Target, a bacterial transcriptional regulator of the HxlR family: MEQKMTFEQAKSCPIQFVLAMTDTLNVISGKWKLQIIGALLFGKSRRFTEIQRTMPKITPRMLSKELKELELNGIVKRTVHDSTPVLVEYELTESARQLQEVMDSMIQWGISHREEAKREIALEKLAV

Starting antibody Fv: VH: EVQLVESGGGLVQPGGSLRLSCAASGFTFIFSIMNWVRQAPGKGLEWVGEIQAPMAGSTTHYAESVKGRFTISRDDSKNSLYLQMNSLKTEDTAVYYCARLNQQISSSGRNYYVIDPWGQGTTVTVSS VL: DIVMTQTPLSLSVTPGQPASISCKSSQSFSDGSSLRYINWVLQKPGQSPQRLIYEVSNRASGVPDRFSGSGSGTDFTLKISRVEAEDVGVYYCMQSLRTTTFGQGTKLEIK

Predicted starting complex, target first:
């Protein structure tokens, strides 16, 4: 059941719309994938150890696994430079630009939600 | 609209300390890589250091000439960038600019970087 | 650190004539991903620096089309096809691959 759908076509078929969201989550969800994408978007961390330092709790084995999965899904590009010592760098692919807008929206919502939660706490203190 | 305003410059003796601030407005500061750049009287631009966004671990890098003496920090709740300068020398006399390293993904999917905006600068004079 | 070396350091140009500024890096920027860190900045007299060219050859918003950038590897060039009075200032090439470094600056003056 191969489907090549535009966003407009997905809107007219609710089941295909839900399947498209599920496919997105399979690519980016999990404990670490969005954090790796964020480190590459909002910083200059490009080497394995630099990326690992942005996420202190990740093990090297887990980071290697996560980067490989992101590479296979076309989110991250791995480049090996012929130098001494060998230099391996990671960066976001062209397709990852679609995720930037998603992340921007998620973070903006999170900021707004946090500000609303602060306001409710302050109002509760005044009501007492 | 998009604005950076430096403050905290002044006259200080060699060996002294000074703290510069940069207030940001008109953009989402928490996504930004921020920089300090200085310009000695009659001289060219010299990069002082950078601090990356919190999602990239707020990682800092410094020019060799200031490493170990200067510390860059950020307070994202106040949209503010700081430069703590210790063990000041006469050669640290300069106008200090804060500047945003603006990063975006082009329509071809490549990340690119441009320094924009720059602040108006604050003057630091280190003299006996 | 990557050293950026500009030539000439000073340039005096008759209005309407072309100008060319060279920038040479101590390290090659030969792959496409590294070129996105090569920029040009202009500082007009009495002003803060402002963006001019990004990713070697793209004009920033509001920059006239008489400005053009080119280059790869270690050699980068900024050209002004016809210099105008408003172009006076100091031009810097720069890179931001890992750290950020600026060229020494090229002061453009009108004859």
């Amino acid at each position: 059941m191969e489907q090549k759908m535009t966003f407009e076509q997905a809107k007219s078929c609710p089941i295909q719309f839900v399947l498209a969201m599920t496919d997105t989550l399979n690519v980016i969800s999990g404990k670490w994938k969005l954090q790796i994408i964020g480190a590459l978007l909002f910083g200059k961390s490009r080497r394995f150890t630099e990326i690992q330092r942005t996420m202190p709790k990740i093990t090297p084995r887990m980071l290697s696994k996560e980067l490989k999965e992101l590479e296979l899904n076309g989110i991250v590009k791995r480049t090996v430079h012929d130098s001494t010592p060998v230099l391996v760098e990671y960066e976001l692919t062209e397709s990852a630009r679609q995720l930037q807008e998603v992340m921007d929206s998620m973070i903006q919502w999170g900021i707004s939600h946090r500000e609303e939660a602060k306001r409710e706490i302050a109002l509760e203190k005044l009501a007492v | 609209e998009v604005q950076l305003v430096e403050s905290g410059g002044g006259l200080v003796q060699p060996g002294g300390s000074l703290r510069l601030s940069c207030a940001a407005s008109g953009f989402t500061f928490i996504f930004s890589i921020m920089n300090w750049v200085r310009q000695a009287p009659g001289k060219g631009l010299e990069w002082v250091g950078e601090i990356q966004a919190p999602m990239a671990g707020s990682t800092t890098h410094y020019a060799e000439s200031v490493k170990g003496r200067f510390t860059i920090s950020r307070d994202d709740s106040k949209n503010s960038l700081y430069l703590q300068m210790n063990s000041l020398k006469t050669e640290d006399t300069a106008v200090y600019y804060c500047a945003r390293l603006n990063q975006q993904i082009s329509s071809s999917g490549r990340n690119y970087y441009v320094i924009d905006p720059w602040g108006q600068g604050t003057t630091v004079t280190v003299s006996s | 650190d990557i050293v950026m070396t500009q030539t000439p350091l000073s340039l005096s140009v008759t209005p309407g004539q072309p100008a060319s500024i060279s920038c040479k890096s101590s390290q090659s920027f030969s792959d496409g991903s590294s070129l996105r860190y090569i920029n040009w900045v202009l500082q007009k007299p009495g002003q803060s620096p402002q963006r001019l060219i990004y990713e070697v050859s793209n004009r920033a918003s509001g920059v006239p089309d008489r400005f053009s950038g080119s280059g790869s590897g270690t050699d980068f060039t900024l050209k002004i096809s016809r210099v105008e009075a408003e172009d006076v200032g100091v031009y810097y090439c720069m890179q931001s691959l890992r750290t950020t470094t600026f060229g020494q600056g090229t002061k453009l003056e009108i004859k």

The site centers on the target loop from Phe42 to Arg46, flanked by helices bearing Gly38, Ala39 and the stretch from Glu94 to Gln108, with Glu89 and Glu91 on a nearby strand. Antibody residues are marked heavy or light and numbered sequentially along each chain; unmarked residues belong to the target. Every structure and binding effect here comes from a model's assessment of the interface, not from measurement. Each candidate is built on the baseline, the best design so far.

The first candidate is heavy Glu50Tyr + heavy Ile105His. The glutamate forms a salt bridge with Lys44, while the isoleucine only grazes Arg97 and Gln100. Computed binding goes down. The model cannot place this candidate reliably; losing the salt bridge is a plausible cause, but neither substitution is tested alone.

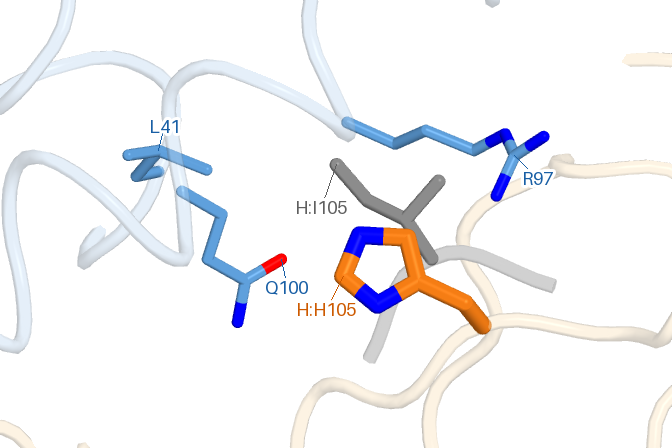
Heavy Ile105His, overlaid on the baseline pose near Leu41, Arg97 and Gln100, with the old side chain gray, the new one orange and target residues blue. Here and below, any dashes link polar atoms that lie close in one sampled model; the description keeps to bonds found in a majority of the models.

Light Arg36His replaces an arginine that pairs with Glu91. Computed binding is about level, so the baseline stays. The histidine finds no lasting partner, which suggests that this salt bridge contributes little.

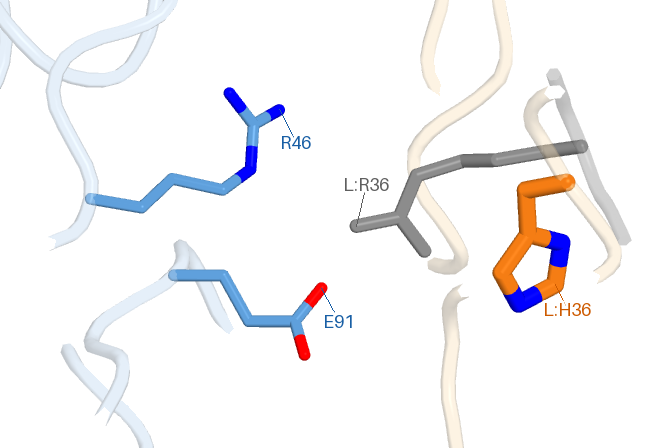
Light Arg36His beside Arg46 and Glu91.

Heavy Asn111Ser alters a CDR-H3 residue with no stable hold on the target. The result is a predicted gain and a new baseline. Serine hydrogen-bonds to Glu94 through both backbone and side chain and rests against Arg97. Heavy Gln103 picks up Arg97 and Gln100, while light Arg36 lets go of Glu91. The small hydroxyl side chain probably helps the loop settle against the helix.

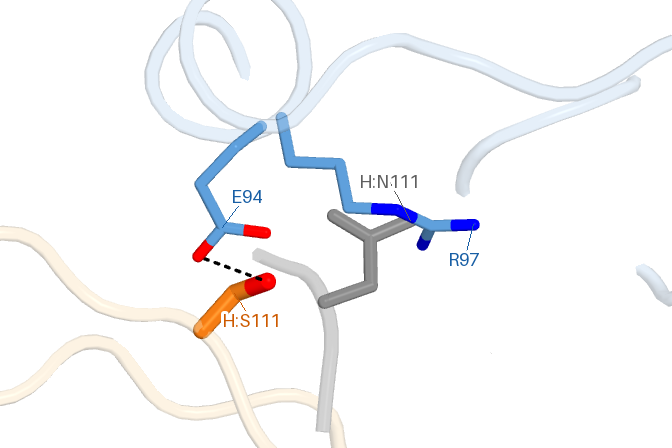
Heavy Asn111Ser with Glu94 and Arg97, the earlier binder overlaid on the new pose.

Next comes heavy Gln52Tyr + light Tyr37Trp. The glutamine lies against Gly43 and Lys44 and bonds to the Lys44 backbone; the light-chain tyrosine hydrogen-bonds to Arg46. Computed binding goes up, and both substitutions are kept. Heavy Tyr52 preserves the glutamine's contacts, while light Trp37 trades the Arg46 bond for packing against Lys44. Aromatic rings may suit the lysine's long hydrocarbon stem, though the credit belongs to the pair.

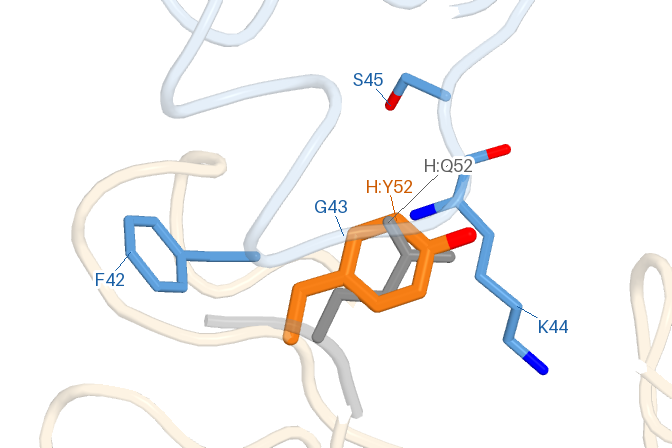
Heavy Gln52Tyr against the loop from Phe42 to Ser45.

Light Ser33Asn changes a CDR-L1 serine that hydrogen-bonds to Glu91. Predicted binding hardly moves, and the serine stays. Asparagine merely brushes Lys77 and Glu91, again suggesting that Glu91 is a dispensable partner.

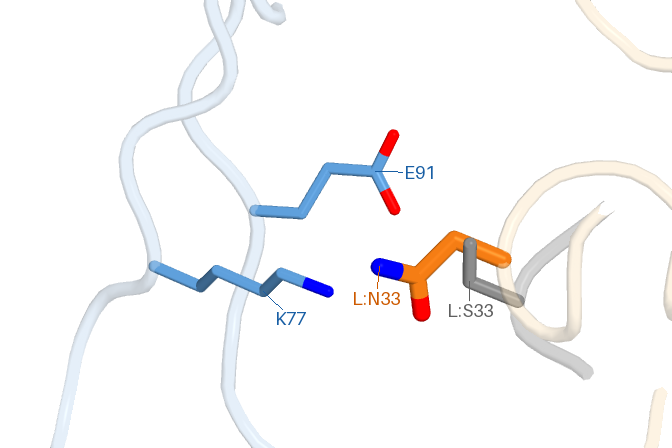
Light Ser33Asn near Lys77 and Glu91.

In heavy Gln103Trp + light Ser96Trp, the outgoing glutamine hydrogen-bonds to Arg97 and Gln100, and the serine's backbone bonds to Lys44. A large predicted loss follows. Heavy Trp103 still touches Arg97 and bonds to the Leu41 backbone, but the glutamine's polar network is gone. Light Trp96 keeps its backbone bond. Lost hydrogen bonds or added bulk at either position could be responsible.

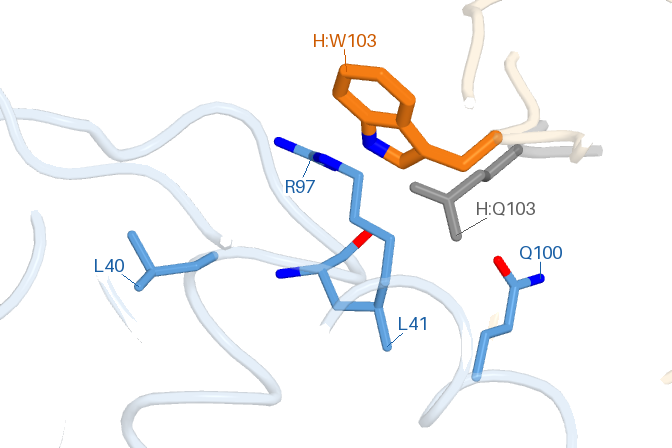
Heavy Gln103Trp among Leu40, Leu41, Arg97 and Gln100.

Heavy Ala53Trp enlarges a CDR-H2 alanine that sits against Phe42 and bonds to it backbone to backbone. Computed binding goes down sharply. No trustworthy pose emerges, but backbones this close probably leave no room for an indole ring.

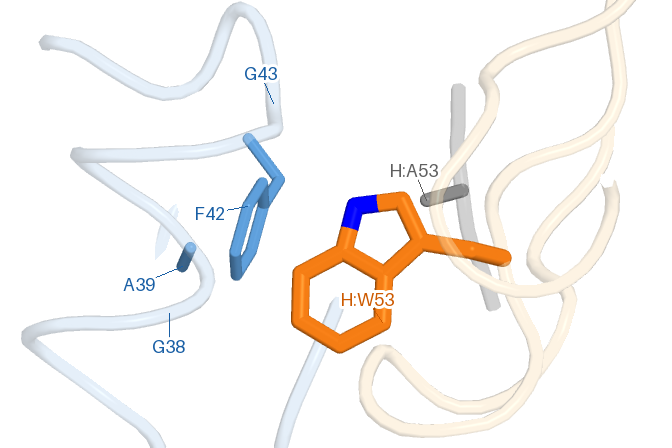
Heavy Ala53Trp with Gly38, Ala39, Phe42 and Gly43.

Heavy Ser111Asp puts a charge where serine bonds to Glu94 and touches Arg97. It brings a predicted loss. Aspartate gains a salt bridge with Arg97 but gives up the bonds to Glu94, and heavy Gln103 loses its bond to the Arg97 backbone. A carboxylate cannot replace the hydroxyl as a donor and may be repelled by Glu94.

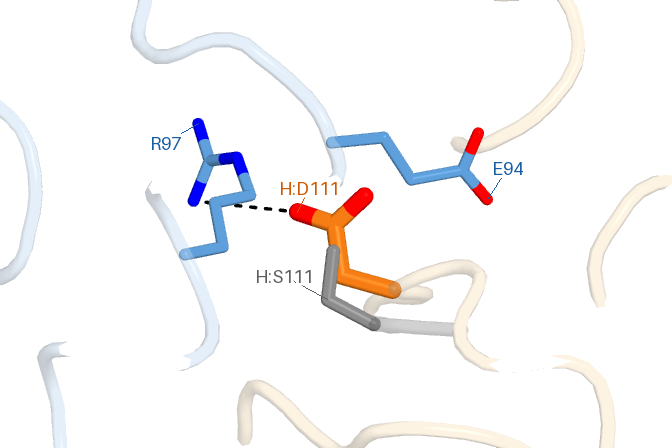
Heavy Ser111Asp beside Glu94 and Arg97.

Heavy Phe31Ser removes a CDR-H1 ring that contacts Phe42, Asp104, Ile107 and Gln108. Computed binding goes up, making this the baseline. Serine still touches Phe42 and now hydrogen-bonds to Asp104, while heavy Met55 regains contact with Met103. The acidic Asp104 likely prefers a hydroxyl neighbor to a nonpolar ring.

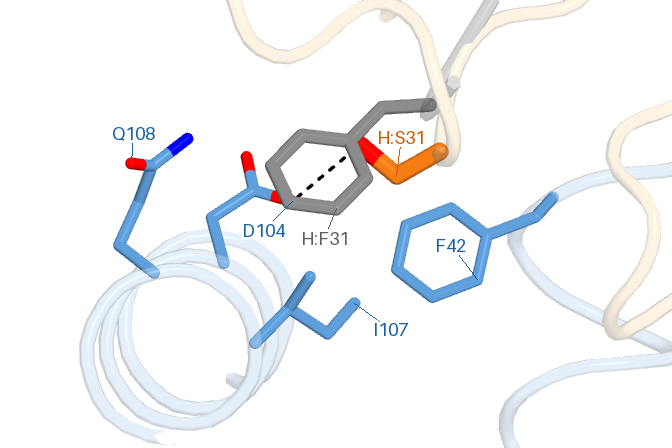
Heavy Phe31Ser with Phe42, Asp104, Ile107 and Gln108.

Heavy Tyr52Glu exchanges a ring that, in this baseline, simply leans on Gly43 and Lys44. Computed binding holds about steady, and tyrosine is retained. Glutamate keeps that packing and bonds to the Lys44 backbone, so an aromatic ring seems optional here.

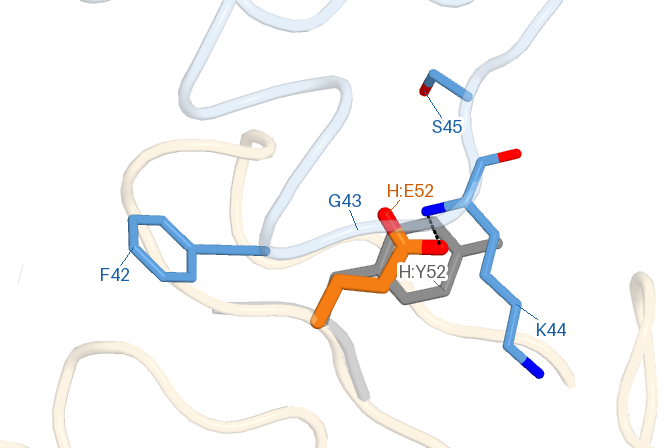
Heavy Tyr52Glu along the loop from Phe42 to Ser45.

Heavy Ala56Leu extends a CDR-H2 side chain that rests on Ala39. The predicted loss is large. The model settles on no dependable arrangement, so crowding against the helix is only a reasonable guess.

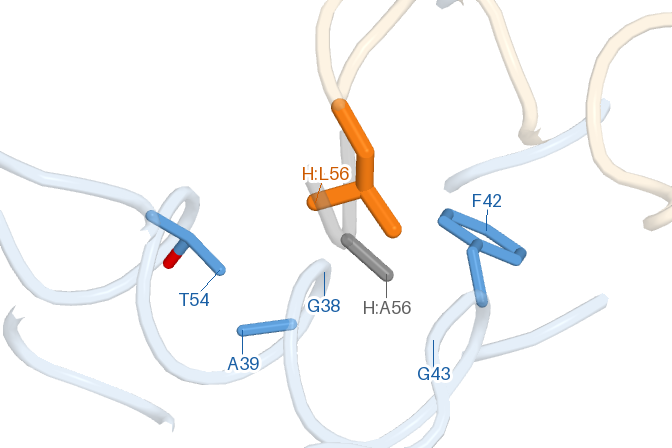
Heavy Ala56Leu near Gly38, Ala39, Phe42, Gly43 and Thr54.

Heavy Tyr52Met swaps the ring lying on Gly43 and Lys44 for a flexible, nonpolar chain. Computed binding goes down. Methionine touches the same residues, so its contacts do not explain the drop. It may matter that tyrosine and glutamate both have a polar tip.

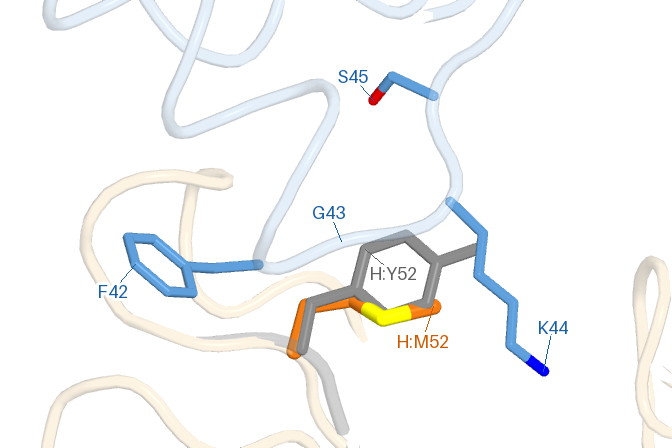
Heavy Tyr52Met with Phe42, Gly43, Lys44 and Ser45.

Light Leu97Ile + light Arg98Lys changes neighbors in CDR-L3. The leucine's backbone bonds to Arg46; the arginine pairs with Glu89, bonds through its backbone to Lys44 and sits near the like-charged Arg46. Predicted binding is essentially unchanged, and neither substitution is kept. Isoleucine only skims the loop, and lysine retains just the Lys44 bond. Reduced repulsion may offset the lost contacts.

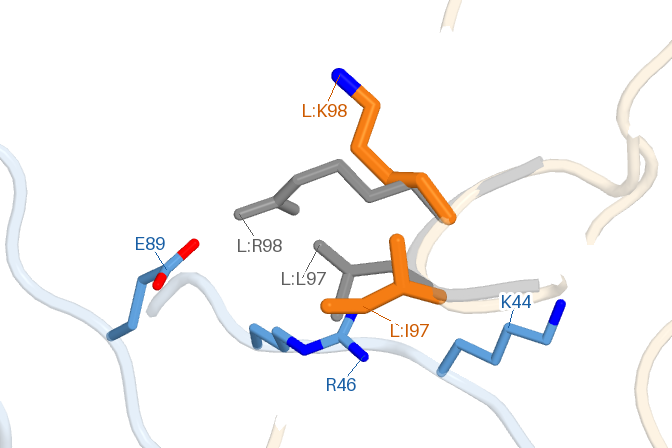
Light Leu97Ile + light Arg98Lys near Lys44, Arg46 and Glu89.

Light Ser96Arg revisits the serine whose backbone bonds to Lys44. Computed binding goes down steeply. The bond survives, but the new positive charge lies close to the lysine. Repulsion is a likely cause, and bulk may contribute, as it may have with tryptophan here.

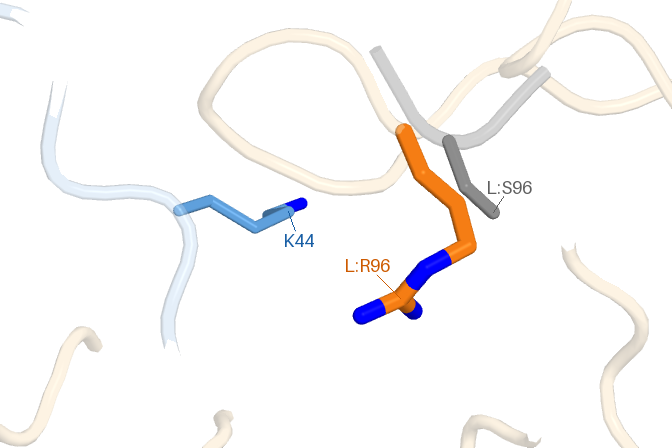
Light Ser96Arg beside Lys44.

Heavy Tyr52Ser + heavy Ser111Asn replaces the ring on Gly43 and Lys44 along with the serine that engages Glu94 and Arg97. The outcome is a large predicted loss. Heavy Ser52 scarcely reaches the loop. Heavy Asn111 keeps the backbone bond and the Arg97 contact, but its side chain bonds to the backbone of Glu94 instead of the carboxylate. Both changes may contribute.

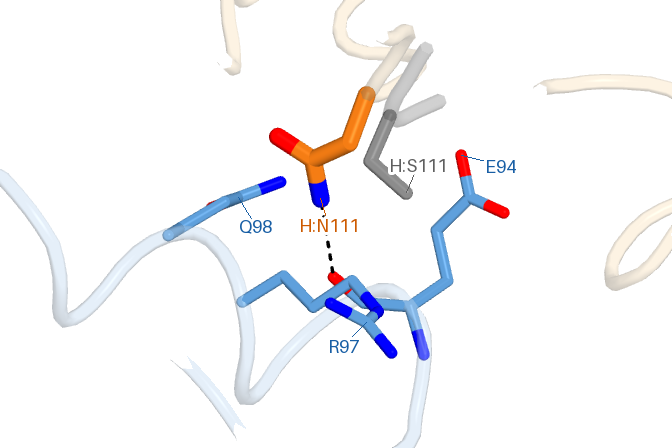
Heavy Ser111Asn with Glu94, Arg97 and Gln98.

The best design overall carries heavy Phe31Ser + heavy Gln52Tyr + heavy Asn111Ser + light Tyr37Trp. It shows a large predicted gain over the start, with a confidently modelled interface.

Its sequence: VH: EVQLVESGGGLVQPGGSLRLSCAASGFTFISSIMNWVRQAPGKGLEWVGEIYAPMAGSTTHYAESVKGRFTISRDDSKNSLYLQMNSLKTEDTAVYYCARLNQQISSSGRSYYVIDPWGQGTTVTVSS VL: DIVMTQTPLSLSVTPGQPASISCKSSQSFSDGSSLRWINWVLQKPGQSPQRLIYEVSNRASGVPDRFSGSGSGTDFTLKISRVEAEDVGVYYCMQSLRTTTFGQGTKLEIK

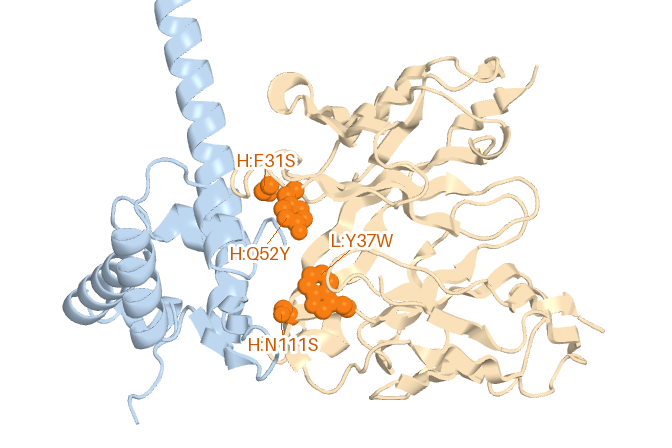
The final complex, with the target pale blue, the antibody pale orange and side chains that differ from the start as orange spheres.

The predictions favor a binder that surrounds Lys44, with an acid at heavy 50, a long, polar-tipped side chain at heavy 52 and a small, neutral residue at light 96. Tryptophan at light 37 fits this arrangement, though its benefit is seen only together with heavy Tyr52. Along the helix, they favor serines at heavy 111 and heavy 31, which can donate hydrogen bonds to Glu94 and Asp104, with heavy Gln103 engaging Arg97 and Gln100. Alanines suit heavy 53 and 56, where CDR-H2 lies close to Phe42 and Ala39, while contacts with Glu91 appear optional. The predictions argue against bulk at those alanines, arginine at light 96, methionine at heavy 52, and aspartate or asparagine at heavy 111.